Researcher: The target is LALA0S15e01816g1_1 from Saccharomycetaceae, possibly a single domain of it: MSLFRTLQSRPRIITLFTHDVASKPSTLIMQQLRAGSSDKYEIEVHTKFPTLDQLKYMNGINSAALQAQVPNLSTLLLKDTTYETFNKDLKKCVSLKSWNSSSSLWVDWEKQKLGNDASSIKSALESV

The starting binder is an antibody Fv, numbered sequentially along each chain: VH: QVQLVQSGAEVKKPGASVKVSCKASGYTFTKSFIHWVRQAPGQGLEWMGYIEILIGDTKYNEKFKGKATMTSDTSASTAYMELSSLRSDDTAVYYCARSLLENPRRWDYWGQGTTVTVSS VL: DIVMTQSPSTLSASVGDRVTITCKASQSIYSFLAWYQQKPGKAPKLLISDASTLQSGVPSRFSGSGSGTEFTLTISSLQPDDFATYFCQQSRGGRTTFGQGTKLEIK

Predicted complex (target, then binder):
Amino acid sequence: MSLFRTLQSRPRIITLFTHDVASKPSTLIMQQLRAGSSDKYEIEVHTKFPTLDQLKYMNGINSAALQAQVPNLSTLLLKDTTYETFNKDLKKCVSLKSWNSSSSLWVDWEKQKLGNDASSIKSALESV
Amino acid sequence: QVQLVQSGAEVKKPGASVKVSCKASGYTFTKSFIHWVRQAPGQGLEWMGYIEILIGDTKYNEKFKGKATMTSDTSASTAYMELSSLRSDDTAVYYCARSLLENPRRWDYWGQGTTVTVSS
Amino acid sequence: DIVMTQSPSTLSASVGDRVTITCKASQSIYSFLAWYQQKPGKAPKLLISDASTLQSGVPSRFSGSGSGTEFTLTISSLQPDDFATYFCQQSRGGRTTFGQGTKLEIK
């Protein structure tokens, strides 16, 4: 994507990666996103494992929070883009122990922030 | 099979209230939005608002704030839209439509519509 | 409020014709546009989401294109079943606005 198109036509997206939208971690994060969302950003719910490019980008933002969500992160970063885990349904990834079911991951792509709980998204959107 | 079934036609006098129901089946109701749209006779579509079922969040078109109230009953898989202080220009067909949380802009199933007629 | 303007308001065409309907947004809606078909007395039916994604069960003669502020719906070879009114819909920021509609009349 050219820089010109990125600056002109891209919405600010905050993505919630979740294995189950109805899970407690997901609903707590979503409540914070809805409370702040109005005209500031678009909310995306994503139920598939990140692509390798997304994973590399997120690792550069906050590797500790990402590692907590993706236990085999260091191994996955060495795979090629066609490795089966990328784009796999997150419910399946939970059963394969590639995704932590006790949390969910939010990513603000424009602001380069991410976390895995409601308190981190609340802090990122507004100071209390 | 996904289906949205709305309550039947209503005839009301000015000043009354009406509550339209939208019963969902064939999918996980809580993982969805229900959007409400009206269409006055011979007119286009007008968005009224939505309810996000899982967390109960609502968003209203400013035109309908204080006029419409959107609620749900998750145990009955049913969304409701109540209109208060009805006037003759509230005469319209009212539709519900769903979208899933993973794809909130894709309104892939609609109810059959509920005709509300407001006459003296 | 984002205003959606459709053109033309009414379109007459023959079976087999290629038909194009245009929607213009008053500000960028990125690709957050859907197209609906509505027949008299019926609910709208989703044809296209996200500007160009064809819905399951919709004939391949329907296609959508565009981004930003200008969008088109194309019917490549008009069929008798395509007589209807067509609406575009934007949903940027969770707020929805419909175009005023285009009535397609088959000669």
């Amino acid at each position: 994507m050219s820089l010109f198109r990125t600056l002109q036509s891209r919405p600010r997206i905050i993505t919630l990666f979740t294995h189950d939208v109805a899970s407690k971690p997901s609903t707590l994060i979503m409540q914070q996103l809805r409370a702040g969302s109005s005209d500031k950003y678009e909310i995306e719910v994503h139920t598939k494992f990140p692509t390798l490019d997304q994973l590399k980008y997120m690792n550069g933002i906050n590797s500790a929070a990402l590692q907590a969500q993706v236990p085999n992160l260091s191994t996955l970063l060495l795979k090629d883009t066609t490795y089966e885990t990328f784009n796999k349904d997150l419910k399946k990834c939970v059963s394969l122990k590639s995704w932590n079911s006790s949390s969910s991951l939010w990513v603000d792509w424009e602001k380069q922030k991410l976390g895995n709980d409601a308190s981190s998204i609340k802090s990122a959107l507004e100071s209390v | 099979q996904v289906q949205l079934v709305q309550s039947g036609a209503e005839v009301k006098k000015p000043g009354a209230s009406v509550k339209v129901s939208c019963k969902a089946s064939g999918y996980t109701f809580t993982k969805s939005f229900i959007h409400w749209v009206r269409q006055a006779p011979g007119q286009g579509l007008e968005w009224m608002g939505y309810i996000e079922i899982l967390i109960g969040d609502t968003k209203y078109n400013e035109k309908f704030k204080g006029k419409a109230t959107m609620t749900s009953d998750t145990s009955a898989s049913t969304a409701y839209m109540e209109l208060s202080s009805l006037r003759s220009d509230d005469t319209a067909v009212y539709y519900c439509a769903r979208s899933l949380l993973e794809n909130p802009r894709r309104w892939d199933y609609w109810g059959q519509g509920t005709t509300v007629t407001v006459s003296s | 409020d984002i205003v959606m303007t459709q053109s033309p308001s009414t379109l007459s065409a023959s079976v087999g014709d290629r038909v194009t309907i245009t929607c213009k947004a008053s500000q960028s809606i990125y690709s957050f546009l859907a197209w609906y078909q509505q027949k008299p007395g019926k609910a709208p039916k989703l044809l296209i989401s996200d500007a160009s994604t064809l819905q399951s069960g919709v004939p391949s003669r329907f296609s959508g294109s565009g981004s930003g502020t200008e969008f088109t719906l194309t019917i490549s070879s008009l069929q008798p079943d395509d007589f209807a009114t067509y609406f575009c819909q934007q949903s940027r920021g969770g707020r929805t606005t419909f175009g005023q509609g285009t009535k397609l009349e088959i000669k």

Where do they meet?

Modeller: The heavy chain covers the target loop D20 to A22 and the helix running through T27 and R34. The light chain lies against the target's S9 to P11 loop and strand residue E42. All structures and outcomes here are computed, not measured.

Researcher: What does light F32R, in CDR-L1, do?

Modeller: It ranks far worse than the start, our baseline. Light F32 rests against target P11 and E42. Arginine could in principle pair with that glutamate, but the mutant has no reliable placement, suggesting that ring packing matters more.

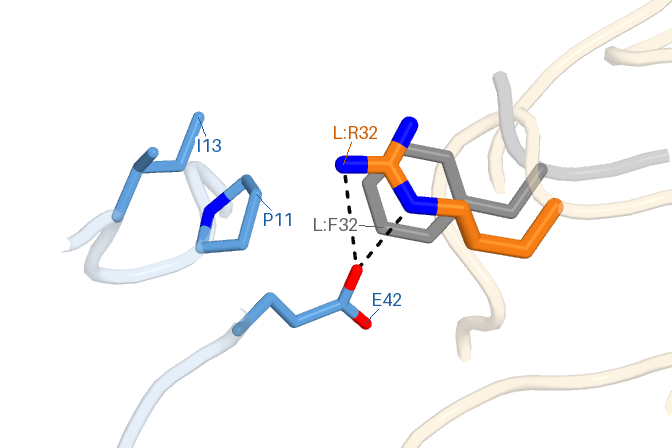
Light F32R with target P11, I13 and E42, the old side chain gray, the new one orange and target residues blue. In every panel, a dashed line is a polar contact in that particular model; only those that persist from model to model count as bonds in the text.

Researcher: And light G93N, in CDR-L3?

Modeller: It is predicted to bind far more weakly. The glycine's backbone hydrogen-bonds to target E42, and with asparagine the docking becomes uncertain. A side chain may crowd that close approach or reshape the loop.

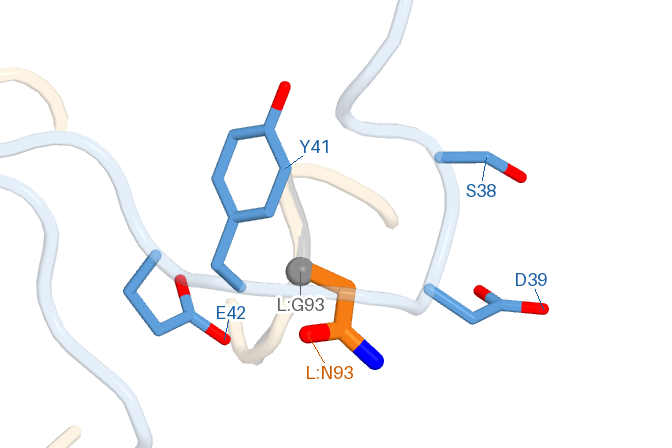
Light G93N overlaid on the baseline pose, with target S38, D39, Y41 and E42.

Researcher: How about heavy K31F+E52W with light Y30L+G94R?

Modeller: That is expected to hurt badly. It removes two salt bridges, heavy K31 to target D20 and heavy E52 to target R34. It also replaces light Y30, which lies along target S9 to P11, and light G94, which grazes target E42. No convincing complex emerges, and no single change can be blamed.

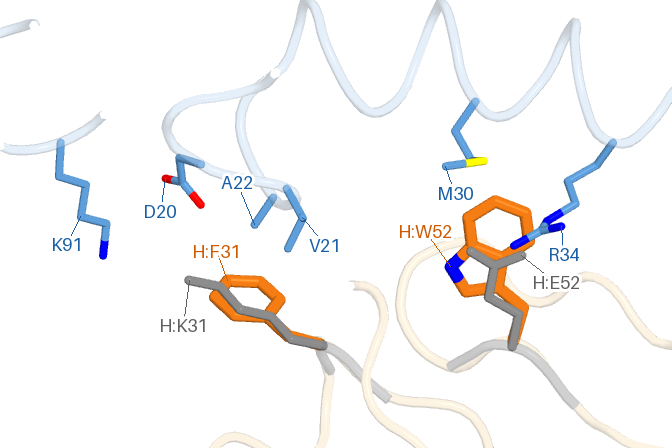
Heavy K31F+E52W overlaid on the baseline pose, with target D20, V21 and R34.

Researcher: What of heavy K31L+L54M with light Y30E+F32K?

Modeller: By the score, it is far inferior. The bridge to target D20 goes, the leucine against target A22 and T27 is replaced, and two light-chain packing rings become charged side chains. Any of these could explain why the binder finds no clear position.

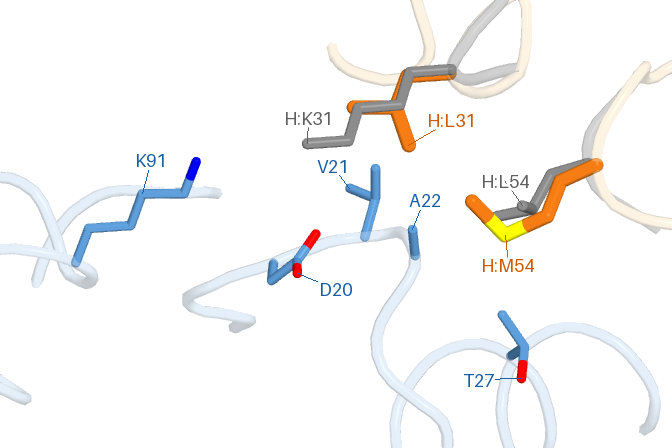
Heavy K31L+L54M overlaid on the baseline pose, with target D20, A22 and T27.

Researcher: And heavy L54Q with light R92H?

Modeller: This pair ranks far worse, with no dependable pose. Light R92 only brushes target E42, so putting polar glutamine against target A22 and T27 is a plausible cause, though it is not isolated.

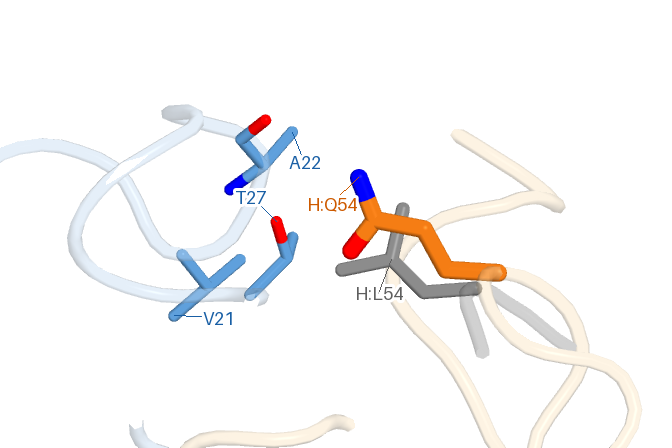
Heavy L54Q overlaid on the baseline pose, with target V21, A22 and T27.

Researcher: What happens with heavy L101E, in CDR-H3, and light F32K?

Modeller: They are predicted to diminish binding sharply. Heavy L101 lightly touches target V45, a nonpolar neighbour unlikely to welcome a charge, and the ring against target P11 and E42 is lost again. The new contacts cannot be reliably modelled.

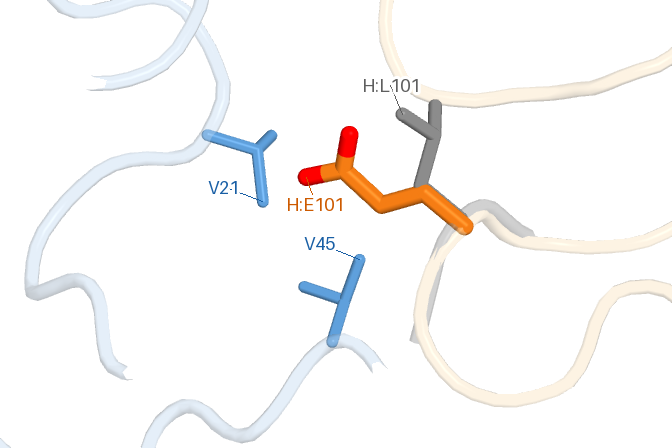
Heavy L101E overlaid on the baseline pose, with target V21 and V45.

Researcher: How does heavy T28K+I55V fare?

Modeller: It ranks far worse, and its placement is unresolved. Heavy T28 has no consistent contact, whereas heavy I55 nestles against target M30, Q31 and R34. Valine may be too short to span that helix face, although the added lysine could also matter.

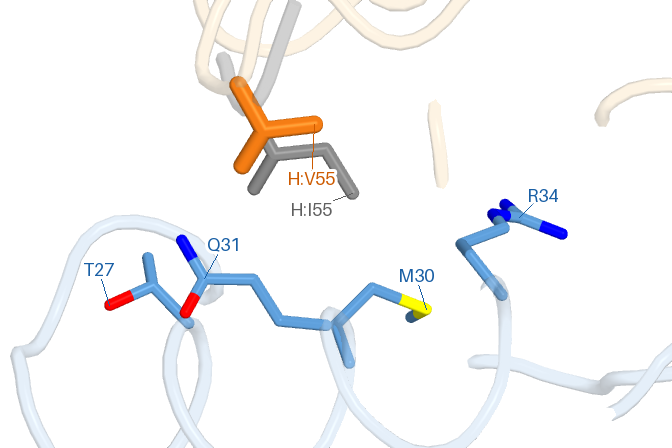
Heavy I55V overlaid on the baseline pose, with target T27, M30, Q31 and R34.

Researcher: And heavy K31H+E52I with light Y30I+G94A?

Modeller: This mutant is predicted to bind much more weakly. Different substitutes at these four positions again remove both salt bridges and the tyrosine against target P11, and again leave no trustworthy pose.

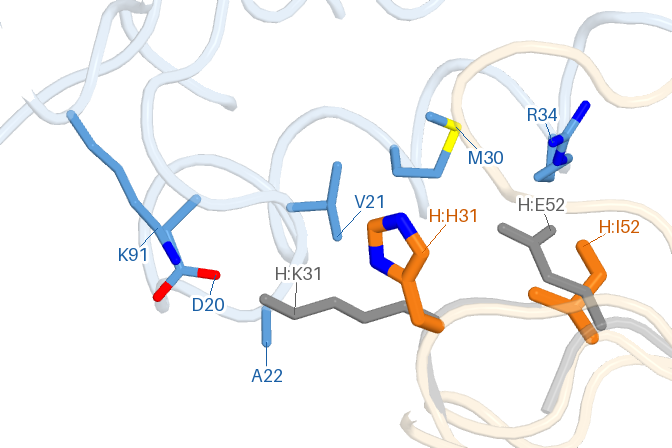
Heavy K31H+E52I overlaid on the baseline pose, with target D20, V21 and R34.

Researcher: What about heavy F33L, in CDR-H1?

Modeller: It is expected to hurt greatly. The phenylalanine lies against target R34, and with leucine the binding mode is uncertain. A branched hydrocarbon may be a poor neighbour for arginine's flat, charged end.

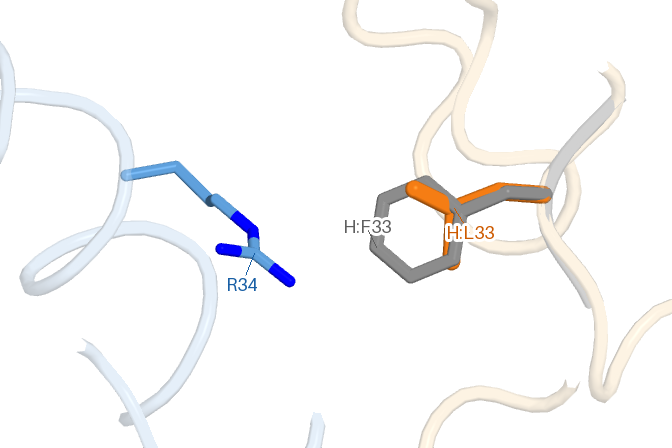
Heavy F33L overlaid on the baseline pose, with target R34.

Researcher: And heavy G56N+L101I?

Modeller: It ranks better and becomes the baseline. Where leucine only grazes target V45, heavy I101 packs against target V21 and V45, and heavy L54 also reaches V21. Heavy position 56 has no stable contact either way. Isoleucine's branching may fit this nonpolar patch better, but the credit belongs to the pair.

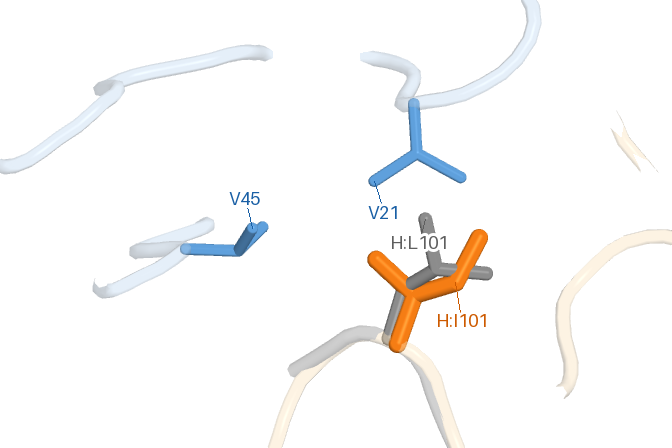
Heavy L101I with target V21 and V45.

Researcher: From there, what does heavy F33L+R105E do?

Modeller: It is far inferior by the score, with no credible pose. Heavy R105 makes no lasting target contact, and reversing its charge does not rescue the swap of ring for leucine beside target R34.

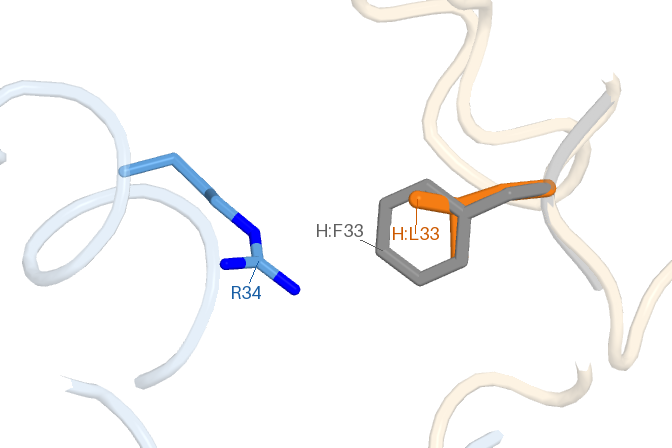
Heavy F33L overlaid on the baseline pose, with target R34.

Researcher: How about heavy L54E+I101F?

Modeller: That is predicted to diminish binding greatly, and the docking is unresolved. Glutamate puts a charge where leucine meets target V21, A22 and T27, while phenylalanine may be too bulky for isoleucine's place at target V21 and V45. Either could be responsible.

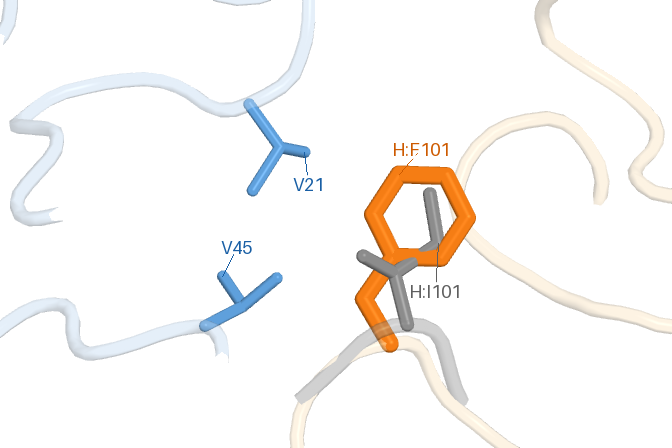
Heavy I101F overlaid on the baseline pose, with target V21 and V45.

Researcher: What about heavy F33Q?

Modeller: It is predicted to bind more tightly and is carried forward. Glutamine only skims target R34, so the ring's packing there is dispensable. Heavy E102 gains contact with target V21, while heavy L54 loses it and heavy I101 loosens from target V45. These contacts do not explain the gain; perhaps a polar amide suits the arginine's surroundings better than phenylalanine or leucine.

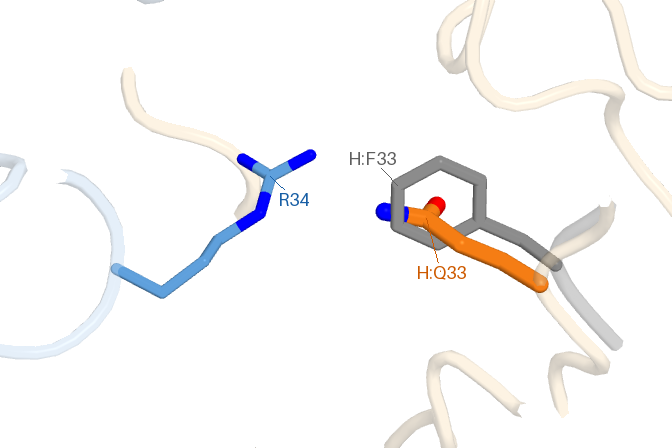
Heavy F33Q with target R34.

Researcher: And heavy D57F+I101V with light I29V+T96S?

Modeller: The set is expected to help, and all four changes join the baseline. Heavy F57 lies against target R34 as aspartate does, possibly adding a cation–π interaction. Heavy V101 settles against target V21, which isoleucine by now only brushes, and heavy E102 shifts from target V21 to V45. Neither light position contacts the target consistently, and no change's share is isolated.

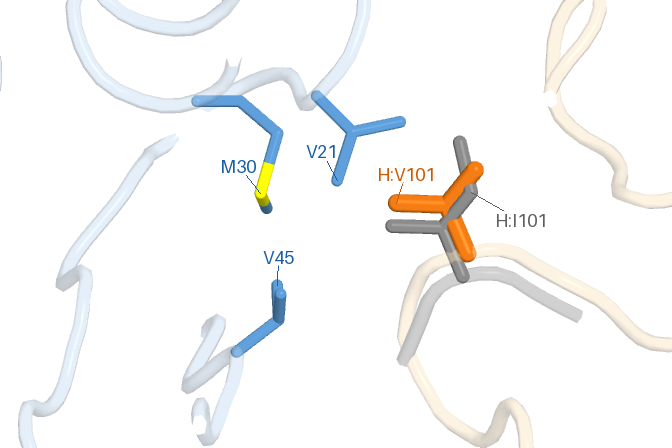
Heavy I101V with target V21, M30 and V45.

Researcher: What does heavy Y50E+I55Q, in CDR-H2, do?

Modeller: It ranks worse, so the baseline stays. Heavy Q55 hydrogen-bonds to target R34 and the T27 backbone, but gives up packing against M30, Q31 and R34. Heavy position 50 loses its faint touch on R34. Despite some new packing elsewhere, the heavy K31 bridge to target D20 and the heavy K59 hydrogen bond to target S38 disappear. The new bonds apparently do not repay these losses.

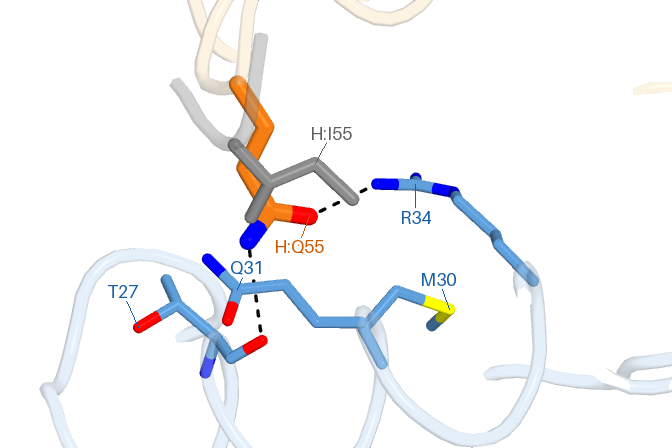
Heavy I55Q with target T27, M30, Q31 and R34.

Researcher: Which design ranks best overall?

Modeller: Heavy F33Q+G56N+D57F+L101V with light I29V+T96S, which ranks far better than the start and has a confidently predicted interface: VH: QVQLVQSGAEVKKPGASVKVSCKASGYTFTKSQIHWVRQAPGQGLEWMGYIEILINFTKYNEKFKGKATMTSDTSASTAYMELSSLRSDDTAVYYCARSLVENPRRWDYWGQGTTVTVSS VL: DIVMTQSPSTLSASVGDRVTITCKASQSVYSFLAWYQQKPGKAPKLLISDASTLQSGVPSRFSGSGSGTEFTLTISSLQPDDFATYFCQQSRGGRSTFGQGTKLEIK

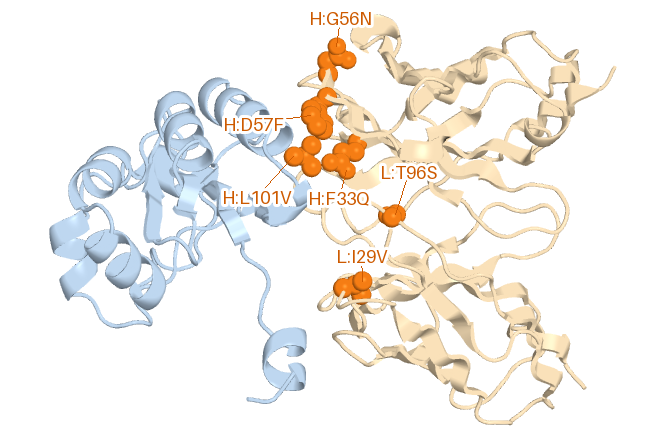
The final complex, target pale blue and binder pale orange, with side chains that differ from the start as orange spheres.

Researcher: So what does this target want from a binder?

Modeller: The predictions favor complementary charges, heavy K31 for target D20 and heavy E52 for target R34, with aliphatic heavy L54 and I55 against target A22 and the helix. Near R34 they favor glutamine at heavy 33 and accept phenylalanine at heavy 57. Valine or isoleucine at heavy 101 suits target V21. On the light chain, they favor aromatic Y30 and F32 against target P11 and E42, and G93 for its backbone bond to E42.

The clearest changes to avoid, each seen alone, are light F32R, light G93N and heavy F33L. On the weaker evidence of combined changes, the predictions also disfavor removing the salt bridges or putting polar or charged side chains at heavy 54, 55 and 101.